Shaping a nanobody against a helical face of ClpS

A surface that mixes oily side chains with acidic ones poses a chemical problem: a binder must cover the nonpolar parts without stranding a carboxylate away from both water and hydrogen bond donors. The site studied here, on the ClpS core domain-containing adaptor protein of Chamaesiphon, was such a surface, with methionines, a valine and an isoleucine lying among glutamates. The binder was a nanobody. All structures and effects described here were predicted by modelling, and none was measured in an experiment.

Target sequence: MSVETIEQRSTSRKLAPNYRVLLHNDDFNSMEHVVQVLMTNIPHMSETKAISVMMEAHQNEMALVIVCNQEHAEHYCDVLKSHGLTSTIEPAE

Starting nanobody: QVQLVESGGGLVQPGRSLRLSCAASGYTVRNHAMAWYRQAPGKQRELVASIFSNGNTNYADSVKGRFTISRDNGKNTVYLQMNSLKPEDTAVYYCNVDFLDYWGQGTQVTVSS

Residues are numbered sequentially along each chain, without an antibody numbering scheme. In the starting model, the target's E32 formed hydrogen bonds with the binder's A33 in CDR1 and S53 in CDR2. The target's E47 was hydrogen bonded to S50 and flanked by N58, both in CDR2, and by framework residue L47. The binder's F52 in CDR2 and F99 and L100 in CDR3 supplied nonpolar contact. Every substitution was made in the binder, on the best design so far, called the parent.

The F99V substitution sharply decreased predicted affinity for the target. The parent's phenyl ring had rested against the target's V35 and I51, whereas the variant could not be placed reliably. Valine is also hydrophobic but much shorter, so it probably could not reach across the same patch.

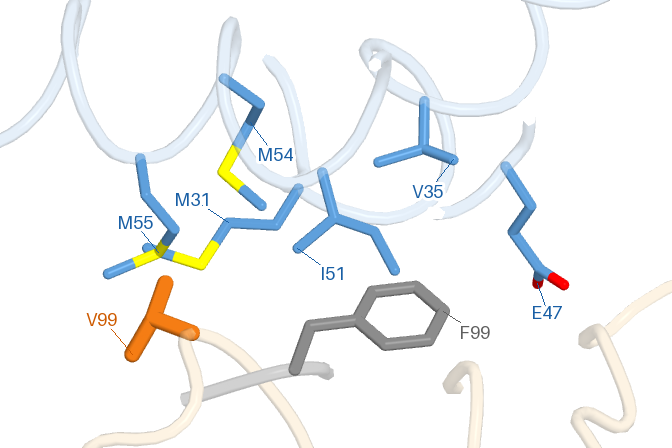
F99V laid onto the parent's pose near target V35, I51 and M54, with the old side chain gray, the new one orange and target residues blue. In every panel, a dashed line is a polar contact in that particular model; a bond that most other predictions lack is treated as absent in the text.

For S53G, N54I and N58S together, the predicted outcome was a large loss relative to the parent. These CDR2 positions had met the target's E32, Q36 and E47, respectively, with N54 making only a glancing contact. Glycine removed a hydrogen bonding hydroxyl and isoleucine a polar amide, but no dependable complex emerged, and the effects could not be separated.

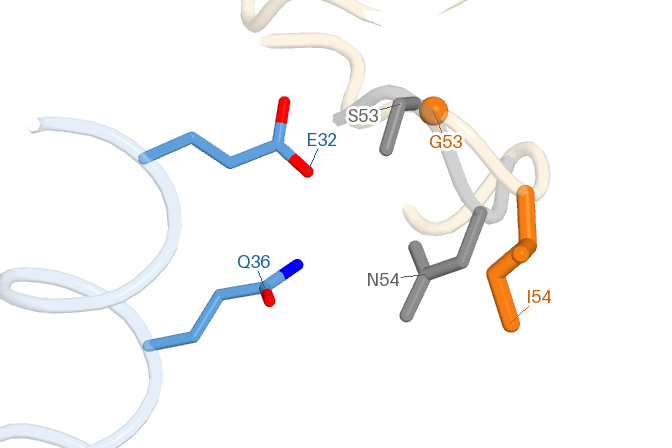
N54I and S53G laid onto the parent's pose beside target E32 and Q36.

As a result of H32R in CDR1, predicted affinity was essentially neither gained nor lost, and the parent was kept. Histidine and arginine both only grazed the target's E32. A positive charge near a glutamate can look attractive, but it apparently offered little without a close pairing.

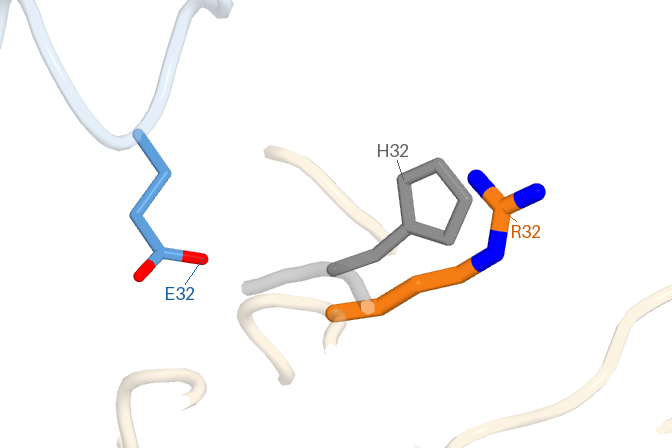
H32R beside target E32.

A33L, F52W and L100Y were jointly flagged for a large predicted loss of affinity. The backbone of A33 had bonded to the target's E32, F52 had lain across E32, V35 and Q36, and L100 had touched M31. All the replacements added bulk, so crowding was plausible, although the uncertain model could not show where.

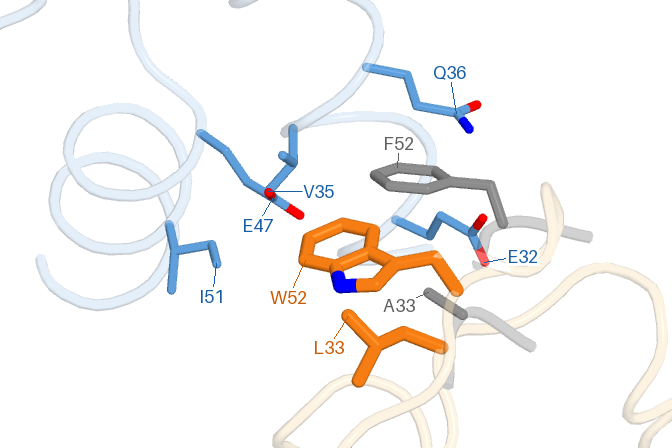
F52W and A33L near target E32, V35, Q36, E47 and I51.

Judged against the parent, N58L conferred greatly diminished predicted binding. N58 had sat against the target's E47, and with leucine the binding position became uncertain. The two side chains are similar in size, which suggested that the polar amide mattered: leucine offers a neighboring carboxylate no hydrogen bond donor.

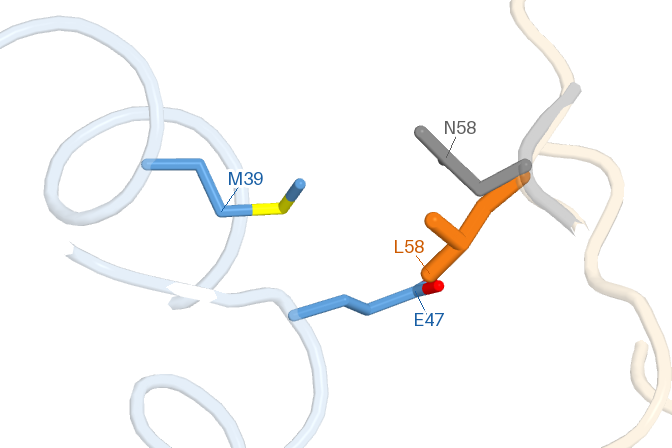
N58L laid onto the parent's pose near target M39 and E47.

Combining S50D, D98F and L100F greatly decreased computed affinity and left no credible binding arrangement. S50 had hydrogen bonded to the target's E47, while D98 had brushed M31 and L100 had leaned on it. Aspartate at 50 put a negative charge where a donor had faced a glutamate, a likely penalty, though the new rings could also have contributed.

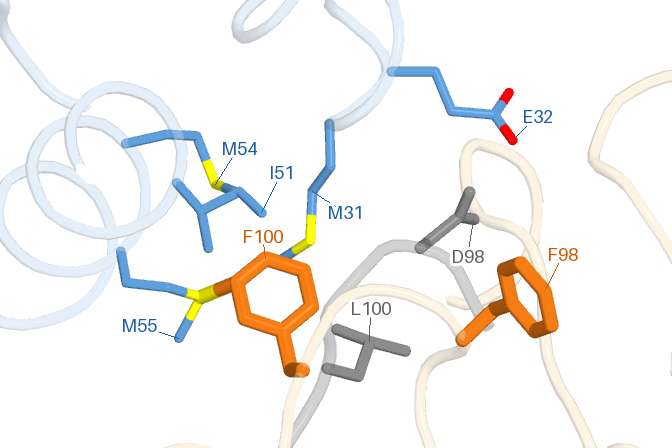
L100F and D98F near target M31, E32, I51, M54 and M55.

The predicted outcome for S53F, F99N and L100I was a heavy loss. The variant gave up the hydroxyl that had bonded to the target's E32 and the ring that had covered V35 and I51, and it reshaped the side chain against M31. Polar and nonpolar groups seemed to be in the wrong places, but no trustworthy structure was available to confirm this.

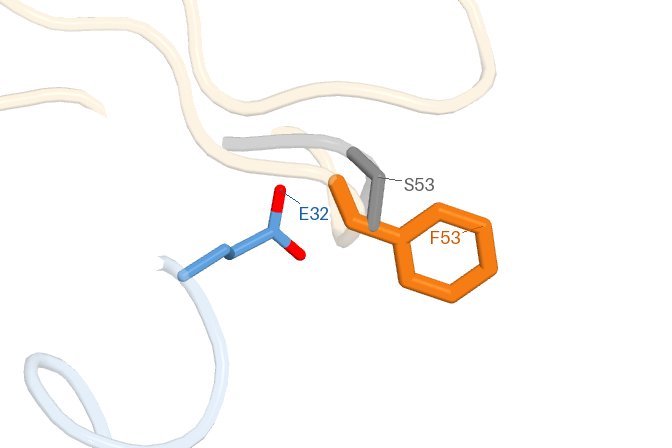
S53F laid onto the parent's pose beside target E32.

With S50N, N58Y and F99M, much of the predicted affinity was lost. S50 and N58 had both met the target's E47, and their replacements, although able to donate hydrogen bonds, were larger. Methionine kept position 99 nonpolar but lacked the flat face that had met V35 and I51. The model did not settle, leaving each substitution's share unknown.

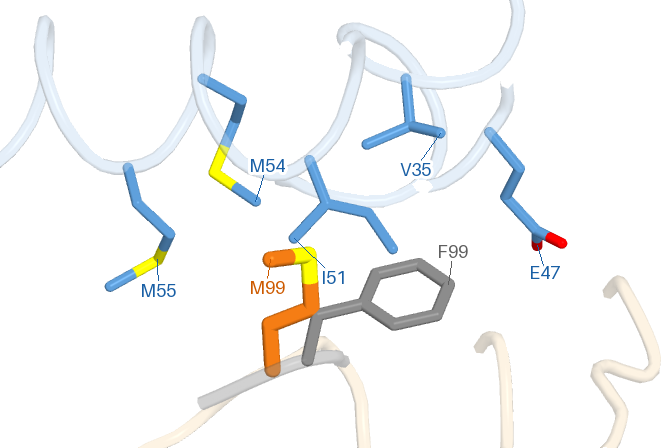
F99M laid onto the parent's pose near target V35, I51, M54 and M55.

The combination of N54P, N58T and L100I was flagged for a steep drop in predicted affinity. The original residues had met the target's Q36 (lightly), E47 and M31, and the new contacts could not be determined. Proline restricts the backbone, while threonine and isoleucine branch close to it, so any of them might have disturbed the fit.

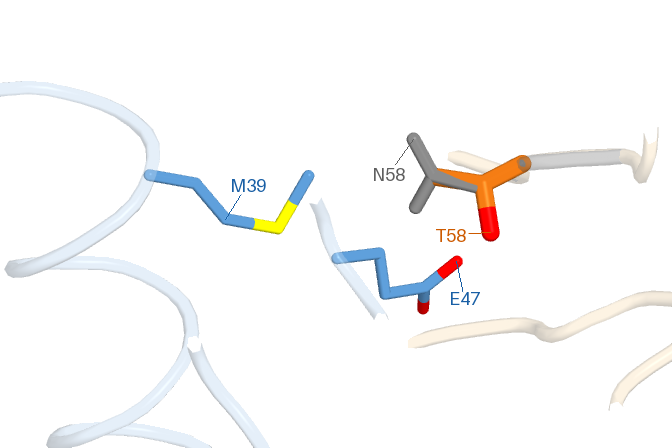
N58T laid onto the parent's pose near target M39 and E47.

Compared with the parent, N31W, S50D and S53G conferred much weaker predicted binding, with no well-defined complex. The binder's N31, in CDR1, had made no lasting contact. The serines, however, had hydrogen bonded to the target's E47 and E32, and losing both hydroxyls while adding an acid was a plausible explanation.

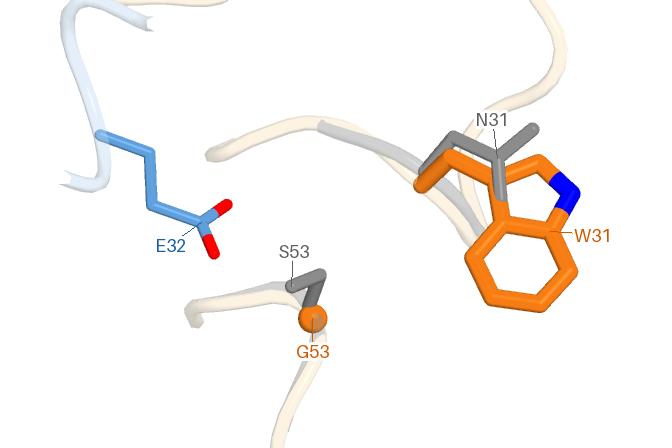
S53G and N31W laid onto the parent's pose near target E32.

Together, S50N, D98E and F99D strongly decreased modelled affinity. They altered the hydrogen bond partner of the target's E47, lengthened an acid that had skimmed M31, and replaced the ring on V35 and I51 with a carboxylate. Burying that charge on nonpolar residues would be costly, although the variant's placement was too uncertain to identify a cause.

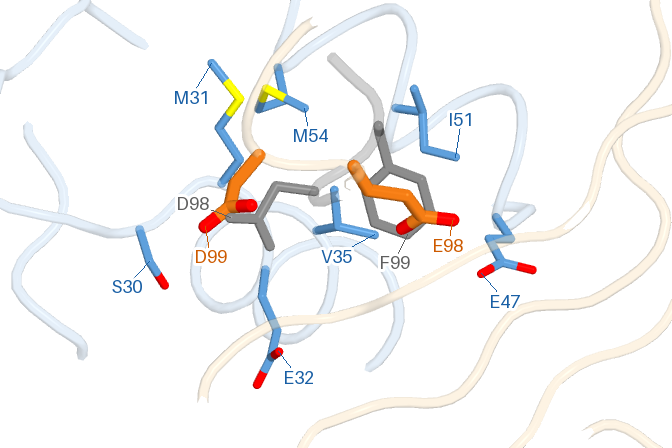
F99D and D98E laid onto the parent's pose near target M31, E32, V35 and I51.

For S50Y, F52R and S53K, the computed outcome was a large loss. Positive charges might seem suited to an acidic site, but the variant replaced the compact serines at the target's E47 and E32 and removed the ring against E32, V35 and Q36. No convincing complex formed in the model, suggesting that charge could not make up for altered shape.

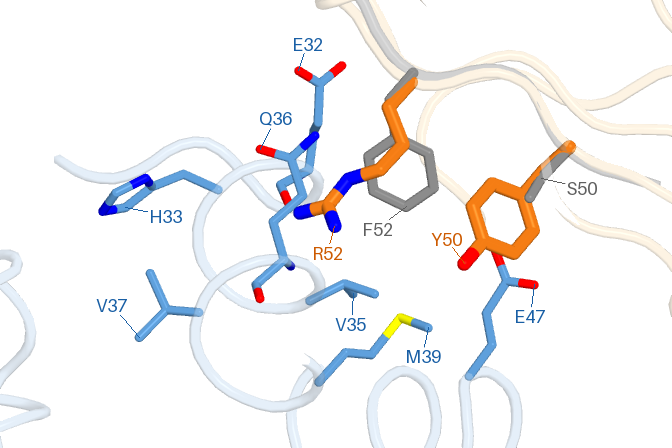
F52R and S50Y laid onto the parent's pose near target E32, V35, Q36 and E47.

As a result of N54D, predicted affinity was gained, and this variant became the parent. Asparagine had made only marginal contact with the target's Q36, whereas aspartate formed a hydrogen bond to it. The substitution preserved size and supplied a stronger acceptor, which probably suited a glutamine partner able to donate through its amide.

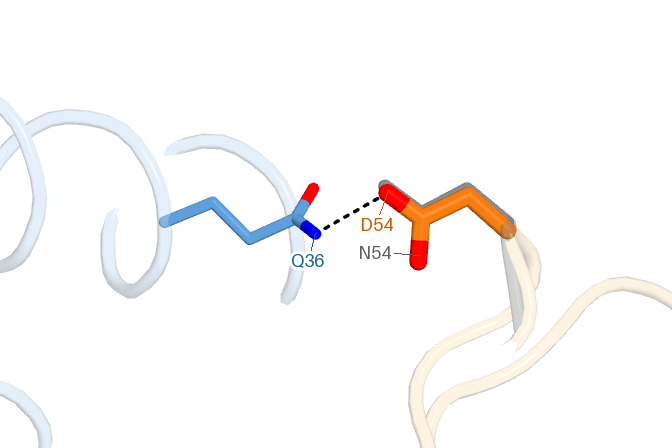
N54D beside target Q36.

F52H, made on the parent carrying D54, was flagged for a large predicted loss. Phenylalanine had spread over the target's E32, V35 and Q36, but the histidine variant had no reliable placement. Histidine is smaller and more polar, so aromatic character alone was apparently not enough here.

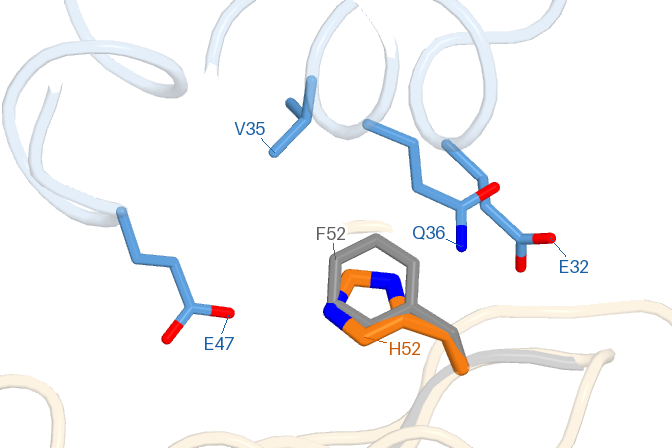
F52H laid onto the parent's pose near target E32, V35, Q36 and E47.

Judged against the parent, F52L, S53T and L100F conferred far poorer predicted binding. Each kept its chemical class, yet they reshaped the contacts with the target's V35 and Q36, with E32, and with M31, respectively. The resulting model was too doubtful to assign blame, but it showed that conservative substitutions were not necessarily safe in combination.

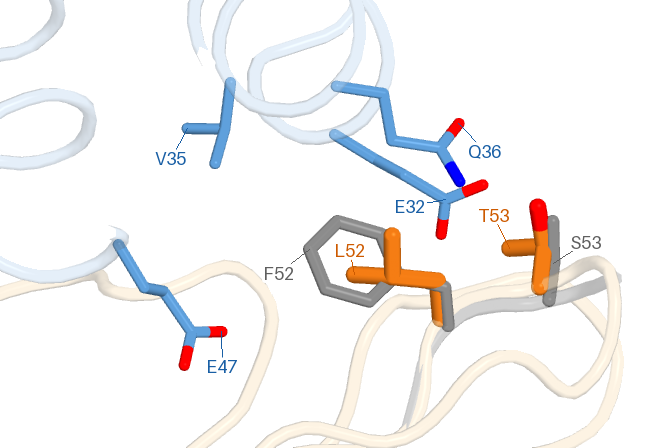
F52L and S53T laid onto the parent's pose near target E32, V35, Q36 and E47.

A33W, D98N and D101T together increased predicted affinity, and all were carried forward with D54. In the parent, A33 had touched the target's E32 and bonded to it through the backbone. W33 instead hydrogen bonded to E47 and lay against I51, a pairing suited to an indole, which has both an NH donor and a broad nonpolar face. In CDR3, D98 had sat close to the like charge of the target's E32, and neutral N98 removed that apparent repulsion while only brushing M31. Neither D101 nor T101 held a steady contact.

The surrounding interface also shifted. The binder's F52 gained contact with the target's E47, N58 formed a hydrogen bond to that glutamate, and F99 reached M31, which L100 no longer touched. Because the substitutions arrived together, none could be credited individually.

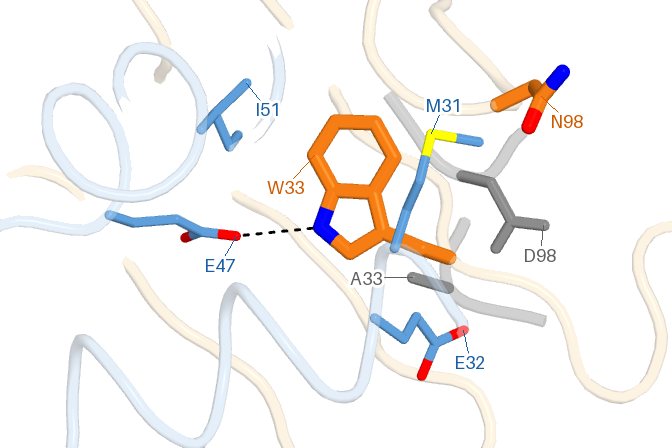
A33W and D98N near target M31, E32, E47 and I51.

The predicted outcome for S53R, relative to this new parent, was a loss. Arginine kept the backbone hydrogen bond to the target's E32 and lay against that residue, but the serine's side-chain hydrogen bond was gone. A short, well-placed hydroxyl seemed to serve the glutamate better than a long cation that formed no salt bridge with it.

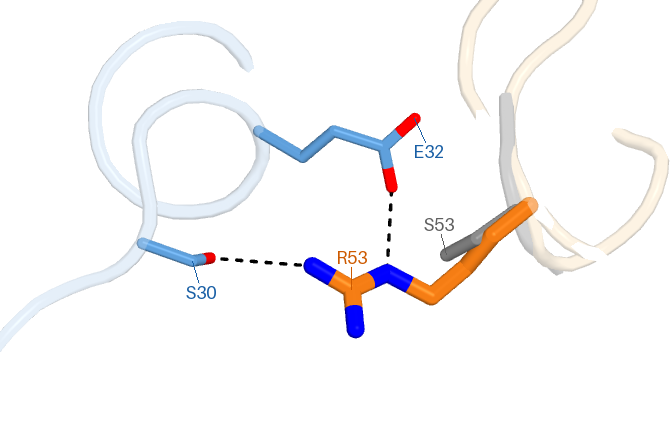
S53R near target S30 and E32.

With F99W, a large part of the predicted affinity was lost. By now the parent's F99 nestled among the target's M31, E32, V35, I51 and M54, and the tryptophan variant could not be positioned with confidence. Since the smaller valine had also fared badly, this patch appeared to fit a phenyl ring closely.

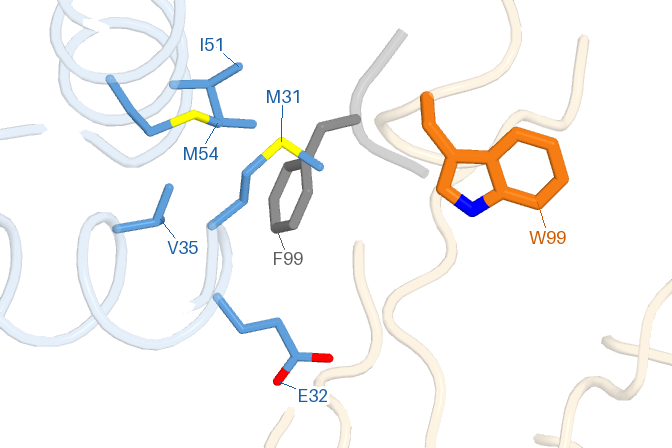
F99W laid onto the parent's pose near target M31, E32, V35, I51 and M54.

The best design overall carried A33W, N54D, D98N and D101T. Its predicted binding was far better than that of the starting nanobody, although its modelled interface was only moderately certain. In that model the binder's L100 rested on the target's I51, and the earlier bond from D54 to Q36 was not among the main contacts.

Final nanobody: QVQLVESGGGLVQPGRSLRLSCAASGYTVRNHWMAWYRQAPGKQRELVASIFSDGNTNYADSVKGRFTISRDNGKNTVYLQMNSLKPEDTAVYYCNVNFLTYWGQGTQVTVSS

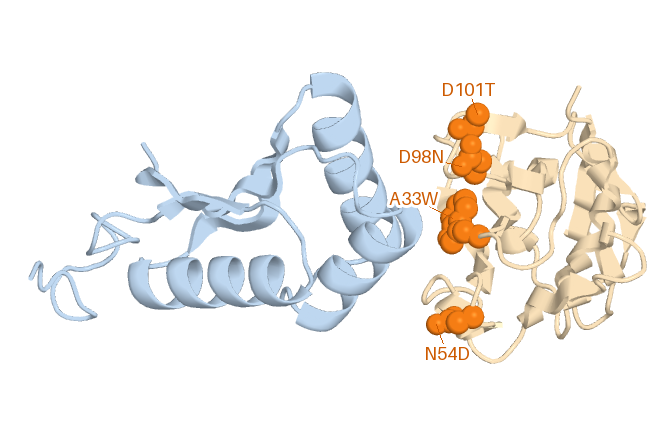
The whole final complex, with the target pale blue, the binder pale orange and the side chains that differ from the start as orange spheres.

For this target, the predictions favored phenylalanine at binder position 99, on the patch around the target's M31, V35, I51 and M54, and at position 52, across V35 and Q36. They favored neutral hydrogen bond donors at the glutamates: the binder's S53 for E32, and S50, N58 and W33 for E47, with L47 alongside. Aspartate was preferred at binder position 54, near the target's Q36. Support for W33, N98 and T101 came only as a set, and S50 and L100 were never changed alone.

The predictions argued against shrinking or enlarging F99, making F52 more polar, replacing the amide of N58 with hydrocarbon, or trading the hydroxyl of S53 for a long positive side chain. Less directly, they discouraged acids facing the target's glutamates. Overall, they favored closely fitted rings on the nonpolar surface and well-placed donors beside the carboxylates.